Let's begin with the target, a DUF3060 domain-containing protein from Mycobacteriaceae, and an antibody Fv modelled against it. No binding has been measured for anything shown here: the structures and the outcomes are all computed. Residues are numbered sequentially along each chain.

Target sequence: MNWTTVAGALATCVVTIAVTPAAPPPAAHAKNGDTHVTGQGLEQTLDCNESTLIVNGTSNIVTAKGTCWAVTVMGSSNTVVADTVVNDITVYGWDATVFYKNGDPFIWDRGRELGMVNRIQRVGP

Starting design, heavy chain then light chain: VH: QVQLQQSGAELVKPGASVKISCKASGVTFTDYFMNWVKQRPGKGLEWIGQIDPGNGYANYNGKFKGKATLTADKSSSTAYMQLSSLSSEDSAVYFCARMPKHEEYIGMDYWGQGTSVTVSS VL: DIQMTQTTSSLSASLGDRVTISCRASQDIQDVLNWYQQKPDGTVKLLIYYASTLQSGVPSRFSGSGSGTDYSLTISNLEQEDIATYFCQQDLNFPLTFGGGTKLEIK

The predicted pose of the binder on its target:
Amino acid sequence: MNWTTVAGALATCVVTIAVTPAAPPPAAHAKNGDTHVTGQGLEQTLDCNESTLIVNGTSNIVTAKGTCWAVTVMGSSNTVVADTVVNDITVYGWDATVFYKNGDPFIWDRGRELGMVNRIQRVGP
Amino acid sequence: QVQLQQSGAELVKPGASVKISCKASGVTFTDYFMNWVKQRPGKGLEWIGQIDPGNGYANYNGKFKGKATLTADKSSSTAYMQLSSLSSEDSAVYFCARMPKHEEYIGMDYWGQGTSVTVSS
Amino acid sequence: DIQMTQTTSSLSASLGDRVTISCRASQDIQDVLNWYQQKPDGTVKLLIYYASTLQSGVPSRFSGSGSGTDYSLTISNLEQEDIATYFCQQDLNFPLTFGGGTKLEIK
Repeated sequence: MNWTTVAGALATCVVTIAVTPAAPPPAAHAKNGDTHVTGQGLEQTLDCNESTLIVNGTSNIVTAKGTCWAVTVMGSSNTVVADTVVNDITVYGWDATVFYKNGDPFIWDRGRELGMVNRIQRVGP
Repeated sequence: QVQLQQSGAELVKPGASVKISCKASGVTFTDYFMNWVKQRPGKGLEWIGQIDPGNGYANYNGKFKGKATLTADKSSSTAYMQLSSLSSEDSAVYFCARMPKHEEYIGMDYWGQGTSVTVSS
Repeated sequence: DIQMTQTTSSLSASLGDRVTISCRASQDIQDVLNWYQQKPDGTVKLLIYYASTLQSGVPSRFSGSGSGTDYSLTISNLEQEDIATYFCQQDLNFPLTFGGGTKLEIK
């Protein structure tokens, strides 16, 4: 019954929860760190260059060339088309689409576990 | 054999509601998204929305928010679409169409036969 | 929203002809483009997905091509059963959108 006191403490602790996902599967190391795309309605083509691609925001369309170590999608209605994904595709958002052509990544639809809908599928020959 | 069997034609008054069913057989119902598509006479196709029958979450074309409500019943392998506050612009043929949601992308690989809705004064 | 345009609304051809139906997207859709056939009785089936992949059970006289914003469906050796309306559809981004359709008739 002391959630008011806990709410005060939670307000001071919100920073750590909002920045760091609590339970993604442990990735091996991305060779070249992270590549971030955050915005609204962006259309971008980029070379993943063996980084982890992280997409956040709303209604972005990202074309990832080359090899992504991993792809992480947050926010809503974001679309990623990736050439190659090695380690994992992890989606926390909703109404997202991740298409990938090559690789055999571990697929973790965290959004679906929370009652959301995402599409994570291999495309092409 | 995969089949999507839709409910029969509806003749309804303006302002009423109608609920169309789409029963899936020959497949595991929860392995597929169910899409709904509108076709007015002489017009193209409009995507209404998509439901995941596993968790009941639906994604709607904004044009149809407030008009269409998508639901699914896992126990009967049946998806439903309710159209509310019907007007003459809602007179159309409505299709259900499944889309595989696992591993390989294919598109809307099976369609129901369509359900005609006629709204007349 | 991604708009899909089929500028030819109807097309007439003879049995045995090669017919090409065009589709243009308002932006690059990364080959995430499907073709559907709607027969005169209203039944719809998937012909081609991901721009060029033939759906199981579809005759090999159907083929798809294109990239970026411009896509085509080709029917070689046209047969009577190919009388239908053909729709392209992008599946890259929501909302999913269809072209206006191309009605194919046999002379």

In the starting model, both chains meet a surface that mixes arginines with greasy patches. On the heavy chain, D52 forms a salt bridge with target R112, N55 and Y57 sit against the loop at G115, M116 and V117, and F33 packs on V117 and R119. In the third heavy-chain loop, E104 pairs with target R122, while Y105 lies over F99, Q121 and V123. On the light chain, D91 forms a salt bridge with target R119, F94 packs on that same arginine, and L92 and N93 reach T79. V32 touches F99, and Y50 covers V123 and G124.

## Step 1: heavy-chain E104->I + Y105->W, light-chain L92->F

This triple substitution is predicted to impair binding severely, so the starting design remains the best design so far. Before the change, heavy-chain E104 holds target R122 through charge and packing, Y105 packs on F99, Q121 and V123, and light-chain L92 rests on T79. Afterwards the model settles on no reliable placement, so there are no new contacts to read. Isoleucine cannot offer R122 a negative charge, which may contribute, but three changes arrive together and none can be singled out.

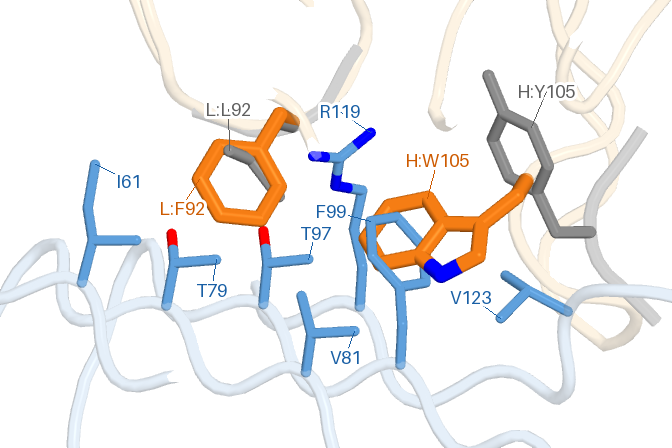
Heavy-chain Y105->W and light-chain L92->F, laid onto the earlier pose, with the old side chains gray, the new ones orange and target residues I61, T79, V81, T97, F99, R119 and V123 blue. Dashes in these pictures mark polar contacts in a single prediction; the text goes by what most predictions agree on, which may be fewer bonds.

## Step 2: heavy-chain N59->D + E104->G

Predicted affinity decreases, and the starting design stays in place. Heavy-chain N59, in the second loop, packs on target D95; as aspartate it brings a negative charge close to another negative charge. Heavy-chain E104 loses its whole side chain, and with it the salt bridge to target R122, leaving only slight contact with Q121 and R122. Both changes look unfavorable on charge grounds, though the pair doesn't tell us how much each one costs.

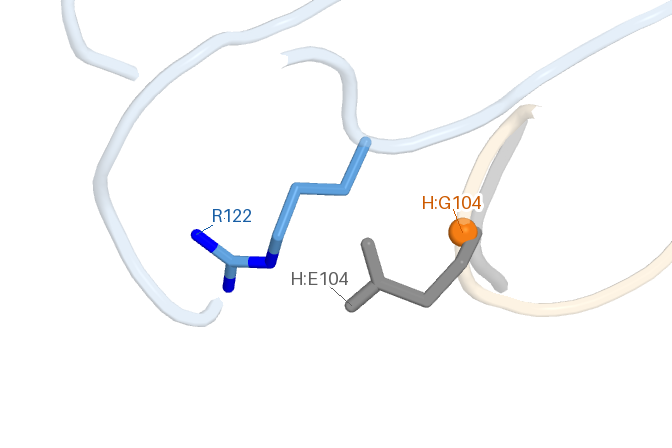
Heavy-chain E104->G beside target R122.

## Step 3: heavy-chain H102->G + light-chain F94->Y

This pair is predicted to improve binding, and it becomes the best design so far. Heavy-chain H102 only grazes target Q121 at first; as glycine, its backbone hydrogen-bonds to Q121. Light-chain F94 already packs on target R119, and tyrosine keeps that packing while adding a hydrogen bond to the same arginine. Heavy-chain E103 also gains a salt bridge with R122. A likely reason is that tyrosine offers R119 both an aromatic face and a polar group, but the glycine may matter just as much.

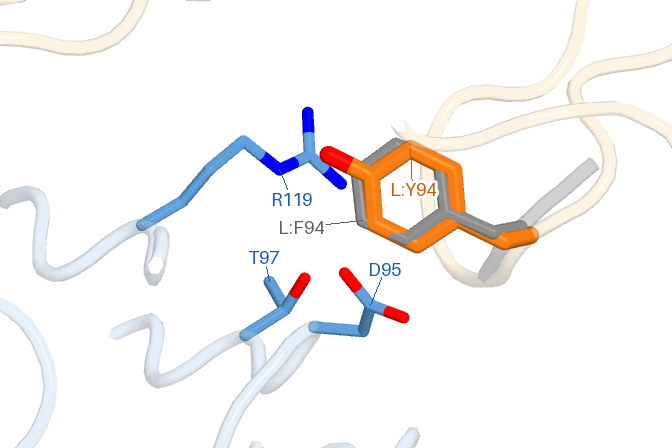
Light-chain F94->Y near target D95, T97 and R119.

## Step 4: light-chain D91->N + L92->I

Here predicted affinity decreases by a large margin, and the design from step 3 is kept. In that design, light-chain D91 meets target R119 twice, through a backbone hydrogen bond and a salt bridge, while its neighbor L92 packs on T79 and hydrogen-bonds to it through its backbone. With both substitutions, the model no longer finds a dependable pose. Asparagine is neutral, so losing the charge opposite R119 is a plausible cause. L92->I changes at the same time, so the two effects stay tangled.

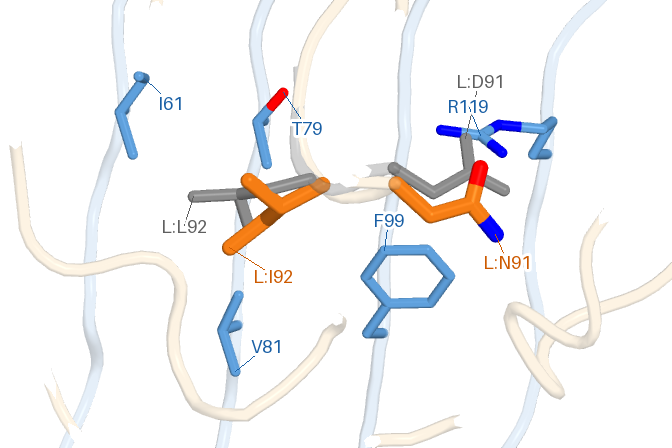
Light-chain D91->N and L92->I, laid onto the earlier pose, with target I61, T79, V81, F99 and R119.

## Step 5: light-chain L92->P + Y94->M

The pair is predicted to diminish binding, and the step 3 design still leads. Proline at light-chain 92 keeps the backbone hydrogen bond to target T79 but shifts its packing from T79 to F99. Methionine at light-chain 94 still packs on R119 but has lost the hydrogen bond that tyrosine made. There are losses further away too: heavy-chain E104 no longer packs on R122 or pairs with it, and light-chain N93 drops its hydrogen bond to T79. Methionine's lack of a polar group to offer R119 may be part of the story.

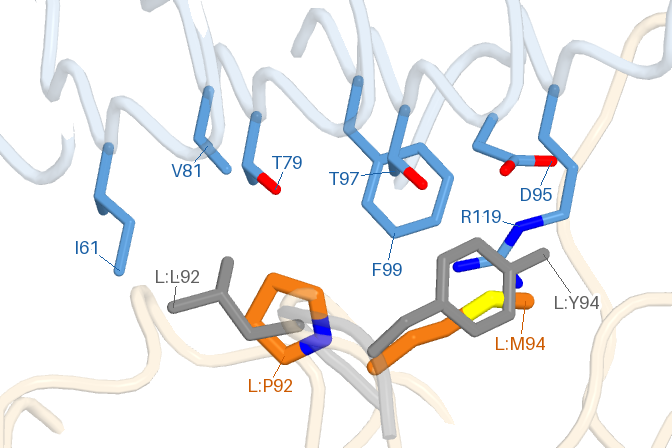
Light-chain L92->P and Y94->M, with target I61, T79, V81, D95, T97, F99 and R119.

## Step 6: heavy-chain K101->Q + light-chain V32->F + N93->L

These three together are predicted to boost binding, and they carry forward as the best design so far. Heavy-chain K101 sits near target R112, positive beside positive; glutamine removes that clash and hydrogen-bonds to R112. Light-chain V32 touches only F99, whereas phenylalanine covers V81, F99 and V123. Light-chain N93 gives up a hydrogen bond to T79, and leucine packs on both I61 and T79.

Some contacts disappear: light-chain Q27 to E43, Q30 against T63, and the backbone bond from L92 to T79. Relief of like charge and a larger greasy surface could plausibly outweigh them, although the shares can't be separated.

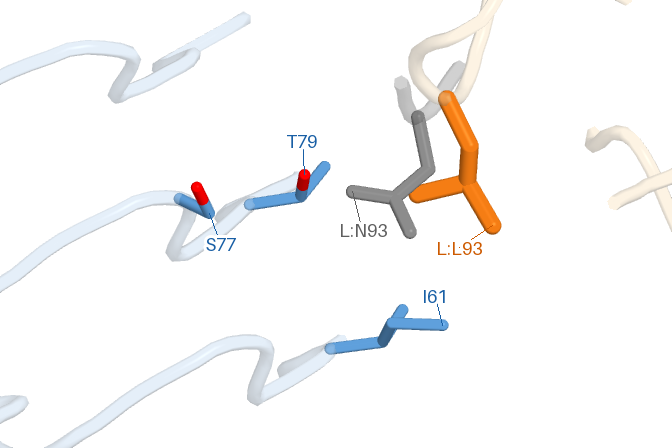
Light-chain N93->L near target I61, S77 and T79.

## Step 7: heavy-chain N59->S + light-chain Y50->F

Predicted affinity is essentially unchanged, so the step 6 design stays. Heavy-chain N59 has only a light touch on target D95 at this point, while serine hydrogen-bonds to it. Light-chain Y50 packs on V123 and G124, and phenylalanine does the same. Since tyrosine's hydroxyl makes no listed contact with the target here, its removal would be expected to cost little. The new bond to D95 brings no visible overall gain.

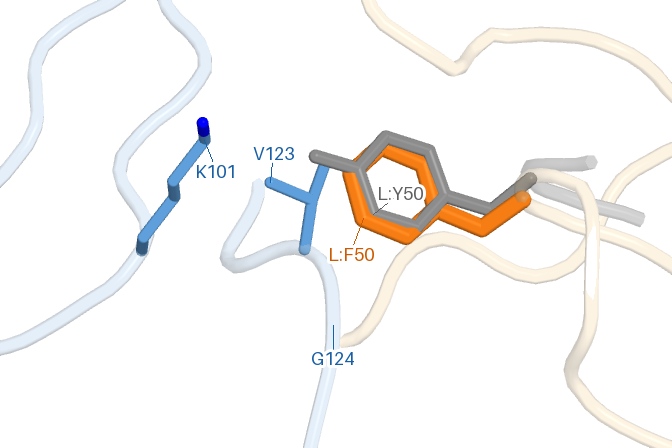
Light-chain Y50->F against target K101, V123 and G124.

## Step 8: heavy-chain T30->G + M99->Q

This pair is predicted to improve binding, and it replaces the step 6 design as the best design so far. Heavy-chain T30, in the first loop, just grazes target R112; as glycine, its backbone hydrogen-bonds to that arginine. Heavy-chain M99 makes only marginal contact with R119, and glutamine does no more. Light-chain L92 gains a backbone hydrogen bond to R119. Glycine's small size may let the backbone come closer to R112, though the pair leaves that unproven.

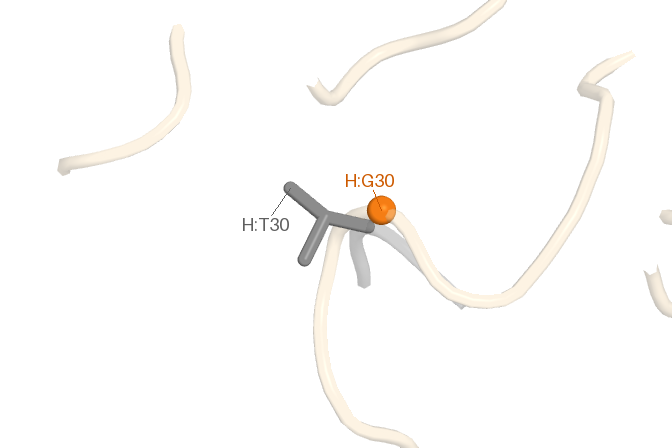
Heavy-chain T30->G, where no target residue lies close enough to be drawn.

## Step 9: heavy-chain Y57->F + E103->Y + light-chain L92->Y

Binding is predicted to suffer heavily, and the step 8 design holds its place. Heavy-chain Y57 packs on target W94, D95, M116 and V117; phenylalanine keeps only V117. Heavy-chain E103 retains its backbone pairing with R122 as tyrosine and adds packing there. Light-chain L92 exchanges its backbone hydrogen bond to R119 for packing on V81. Elsewhere, heavy-chain F33 comes off R119 and E104 stops packing on R122. The larger ring at light-chain 92 may disturb its surroundings, but this triple cannot confirm it.

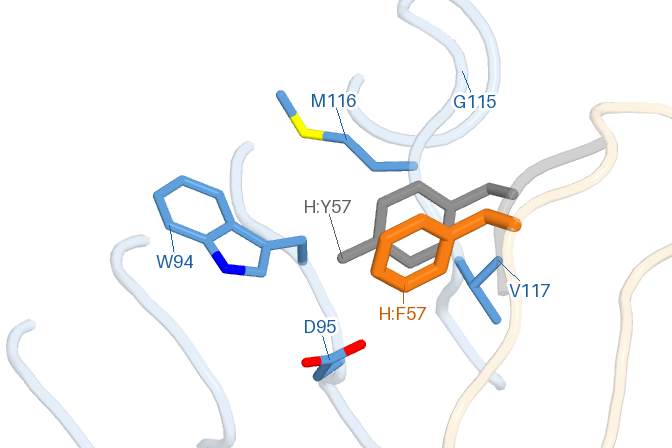
Heavy-chain Y57->F with target W94, D95, G115, M116 and V117.

## Step 10: heavy-chain E104->D + light-chain Q30->N + Y94->T

Predicted affinity decreases sharply, leaving the step 8 design in front. Heavy-chain E104 packs on target R122, forms a salt bridge with it and hydrogen-bonds to Q121 through its backbone. Aspartate has the same charge on a shorter side chain, and only faint contact remains. Light-chain N30 keeps the hydrogen bond to T63 but loses packing on V81. Light-chain T94 leaves R119 altogether and brushes D95.

Small gains appear, with heavy-chain N59 bonding to D95 and light-chain L92 packing on T79, while heavy-chain D52 loses its packing on V117. Reduced reach at both 104 and 94 is a reasonable suspect.

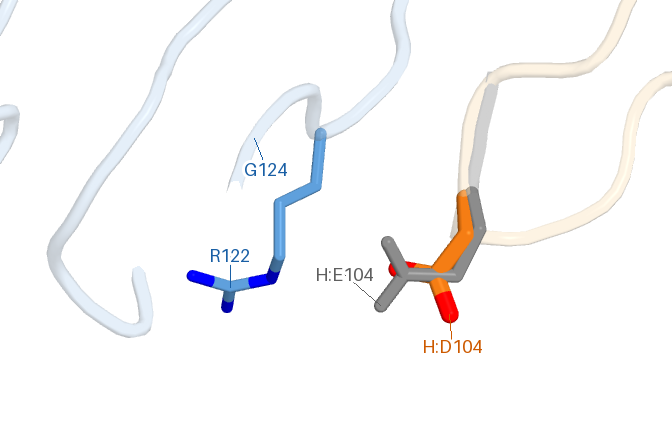
Heavy-chain E104->D near target R122 and G124.

## Step 11: heavy-chain Y57->E + G102->F

The prediction barely moves, and the step 8 design is retained. That is surprising from the contacts. Heavy-chain Y57 gives up its packing on W94, D95, M116 and V117, and glutamate packs only on G115. Heavy-chain G102 loses its backbone hydrogen bond to Q121, while phenylalanine packs on R112. That new aromatic contact might compensate in part, but the contacts do not really explain the even result.

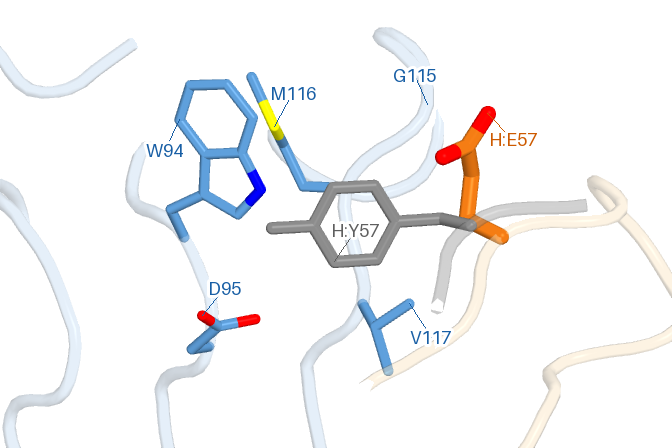
Heavy-chain Y57->E with target W94, D95, G115, M116 and V117.

## Step 12: heavy-chain Y105->H + light-chain Y50->H

This pair is predicted to impair binding badly, so the step 8 design continues. Locally, little seems lost: heavy-chain H105 keeps the packing on target F99, Q121 and V123 and the backbone pairing with R122, and even adds a hydrogen bond to Q121. Light-chain H50 still packs on V123 and G124. The visible loss is next door, where heavy-chain E104 releases R122. Histidine is smaller and more polar than tyrosine, which may suit this greasy patch less well.

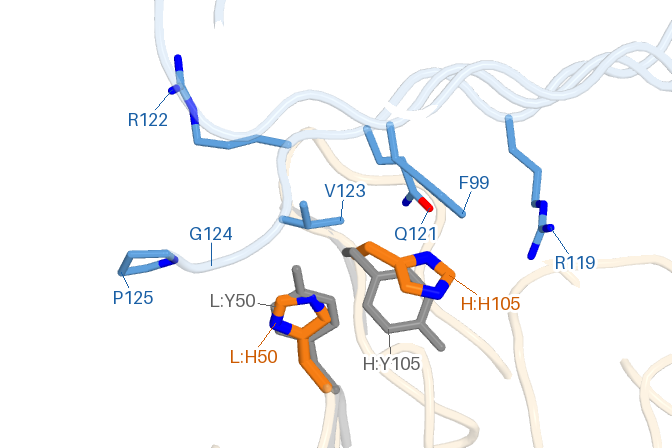
Heavy-chain Y105->H and light-chain Y50->H, with target F99, R119, Q121, R122, V123, G124 and P125.

## Step 13: heavy-chain G30->T + N55->S + light-chain Y94->F

Predicted affinity stays about level, and the step 8 design is kept. Yet contacts thin out. Heavy-chain T30 has no lasting contact where glycine's backbone had bonded to target R112. Heavy-chain N55 loses its packing on G115 and its side-chain hydrogen bond to the backbone of M116, with serine only skimming G115 and V117. Light-chain F94 keeps its packing on R119 without the hydrogen bond, and heavy-chain Y57 loses M116. The contact list does not account for the steady prediction.

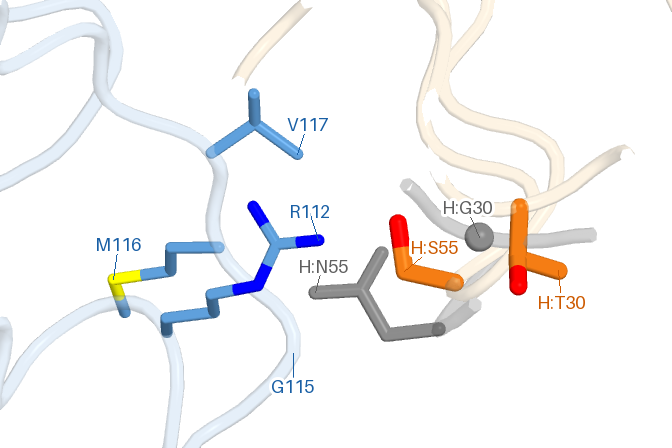
Heavy-chain G30->T and N55->S near target R112, G115, M116 and V117.

## Step 14: heavy-chain Q101->K + G102->H + light-chain Y94->F

Together these are predicted to diminish binding, and the step 8 design is not displaced. Heavy-chain Q101 only lightly touches target R112 and Q121, but lysine again places positive charge near R112. Heavy-chain H102 loses the backbone hydrogen bond to Q121. Light-chain F94 still packs on R119 but lacks tyrosine's hydrogen bond. Renewed charge repulsion at 101 is a plausible contributor, not an isolated cause.

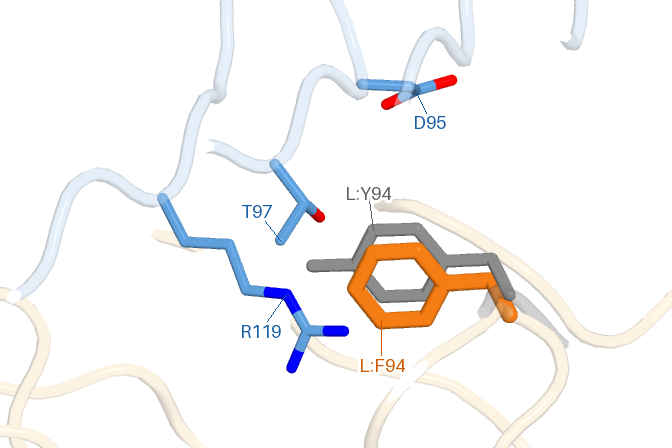
Light-chain Y94->F near target D95, T97 and R119.

## Where the design ends up

The overall best is the design from step 8, and its predicted binding is far better than the start's. It carries heavy-chain T30->G + M99->Q + K101->Q + H102->G and light-chain V32->F + N93->L + F94->Y.

Final design, heavy chain then light chain: VH: QVQLQQSGAELVKPGASVKISCKASGVTFGDYFMNWVKQRPGKGLEWIGQIDPGNGYANYNGKFKGKATLTADKSSSTAYMQLSSLSSEDSAVYFCARQPQGEEYIGMDYWGQGTSVTVSS VL: DIQMTQTTSSLSASLGDRVTISCRASQDIQDFLNWYQQKPDGTVKLLIYYASTLQSGVPSRFSGSGSGTDYSLTISNLEQEDIATYFCQQDLLYPLTFGGGTKLEIK

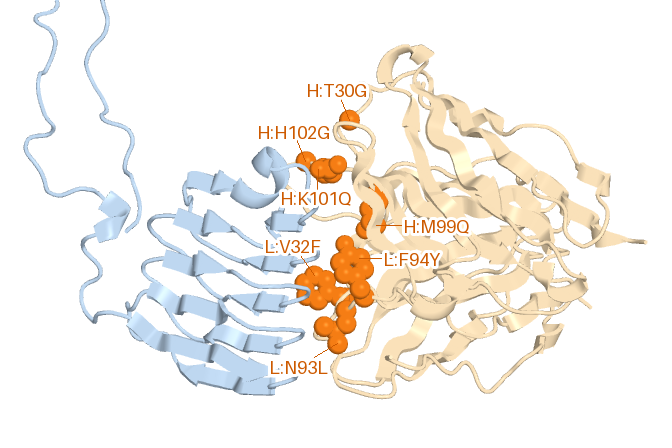
The whole final complex, with the target pale blue, the binder pale orange and the side chains that differ from the start shown as orange spheres.

## What this target wants from a binder

The predictions favor negative charge placed opposite the target's arginines. Heavy-chain E104 faces R122, and every set that replaces it, even with the shorter aspartate, does worse. Light-chain D91 faces R119, and its one tested replacement comes with a large loss. Heavy-chain D52 pairs with R112 but is never varied. Near R112, heavy-chain 101 is better neutral than positive, as far as grouped changes can show.

Around F99, V81 and V123, the predictions favor broad, greasy or aromatic side chains: tyrosine at heavy-chain 105, phenylalanine at light-chain 32, and leucine at light-chain 93 over I61 and T79. Light-chain 50 accepts tyrosine or phenylalanine. Light-chain 92 is best left as leucine, since all four replacements sit in losing sets, though always with company.

At light-chain 94, an aromatic that packs on R119 seems useful. Tyrosine is the favored choice, but phenylalanine also appears in a set that holds level. Glycine at heavy-chain 30 and 102 accompanies gains, yet neither is shown to be essential. Heavy-chain 57 and 55 touch the G115 to V117 loop, but their contacts predict outcomes poorly, so treat them as open. Finally, avoid extra negative charge near D95 and extra positive charge near the arginines; both cautions rest on combined substitutions and on computation alone.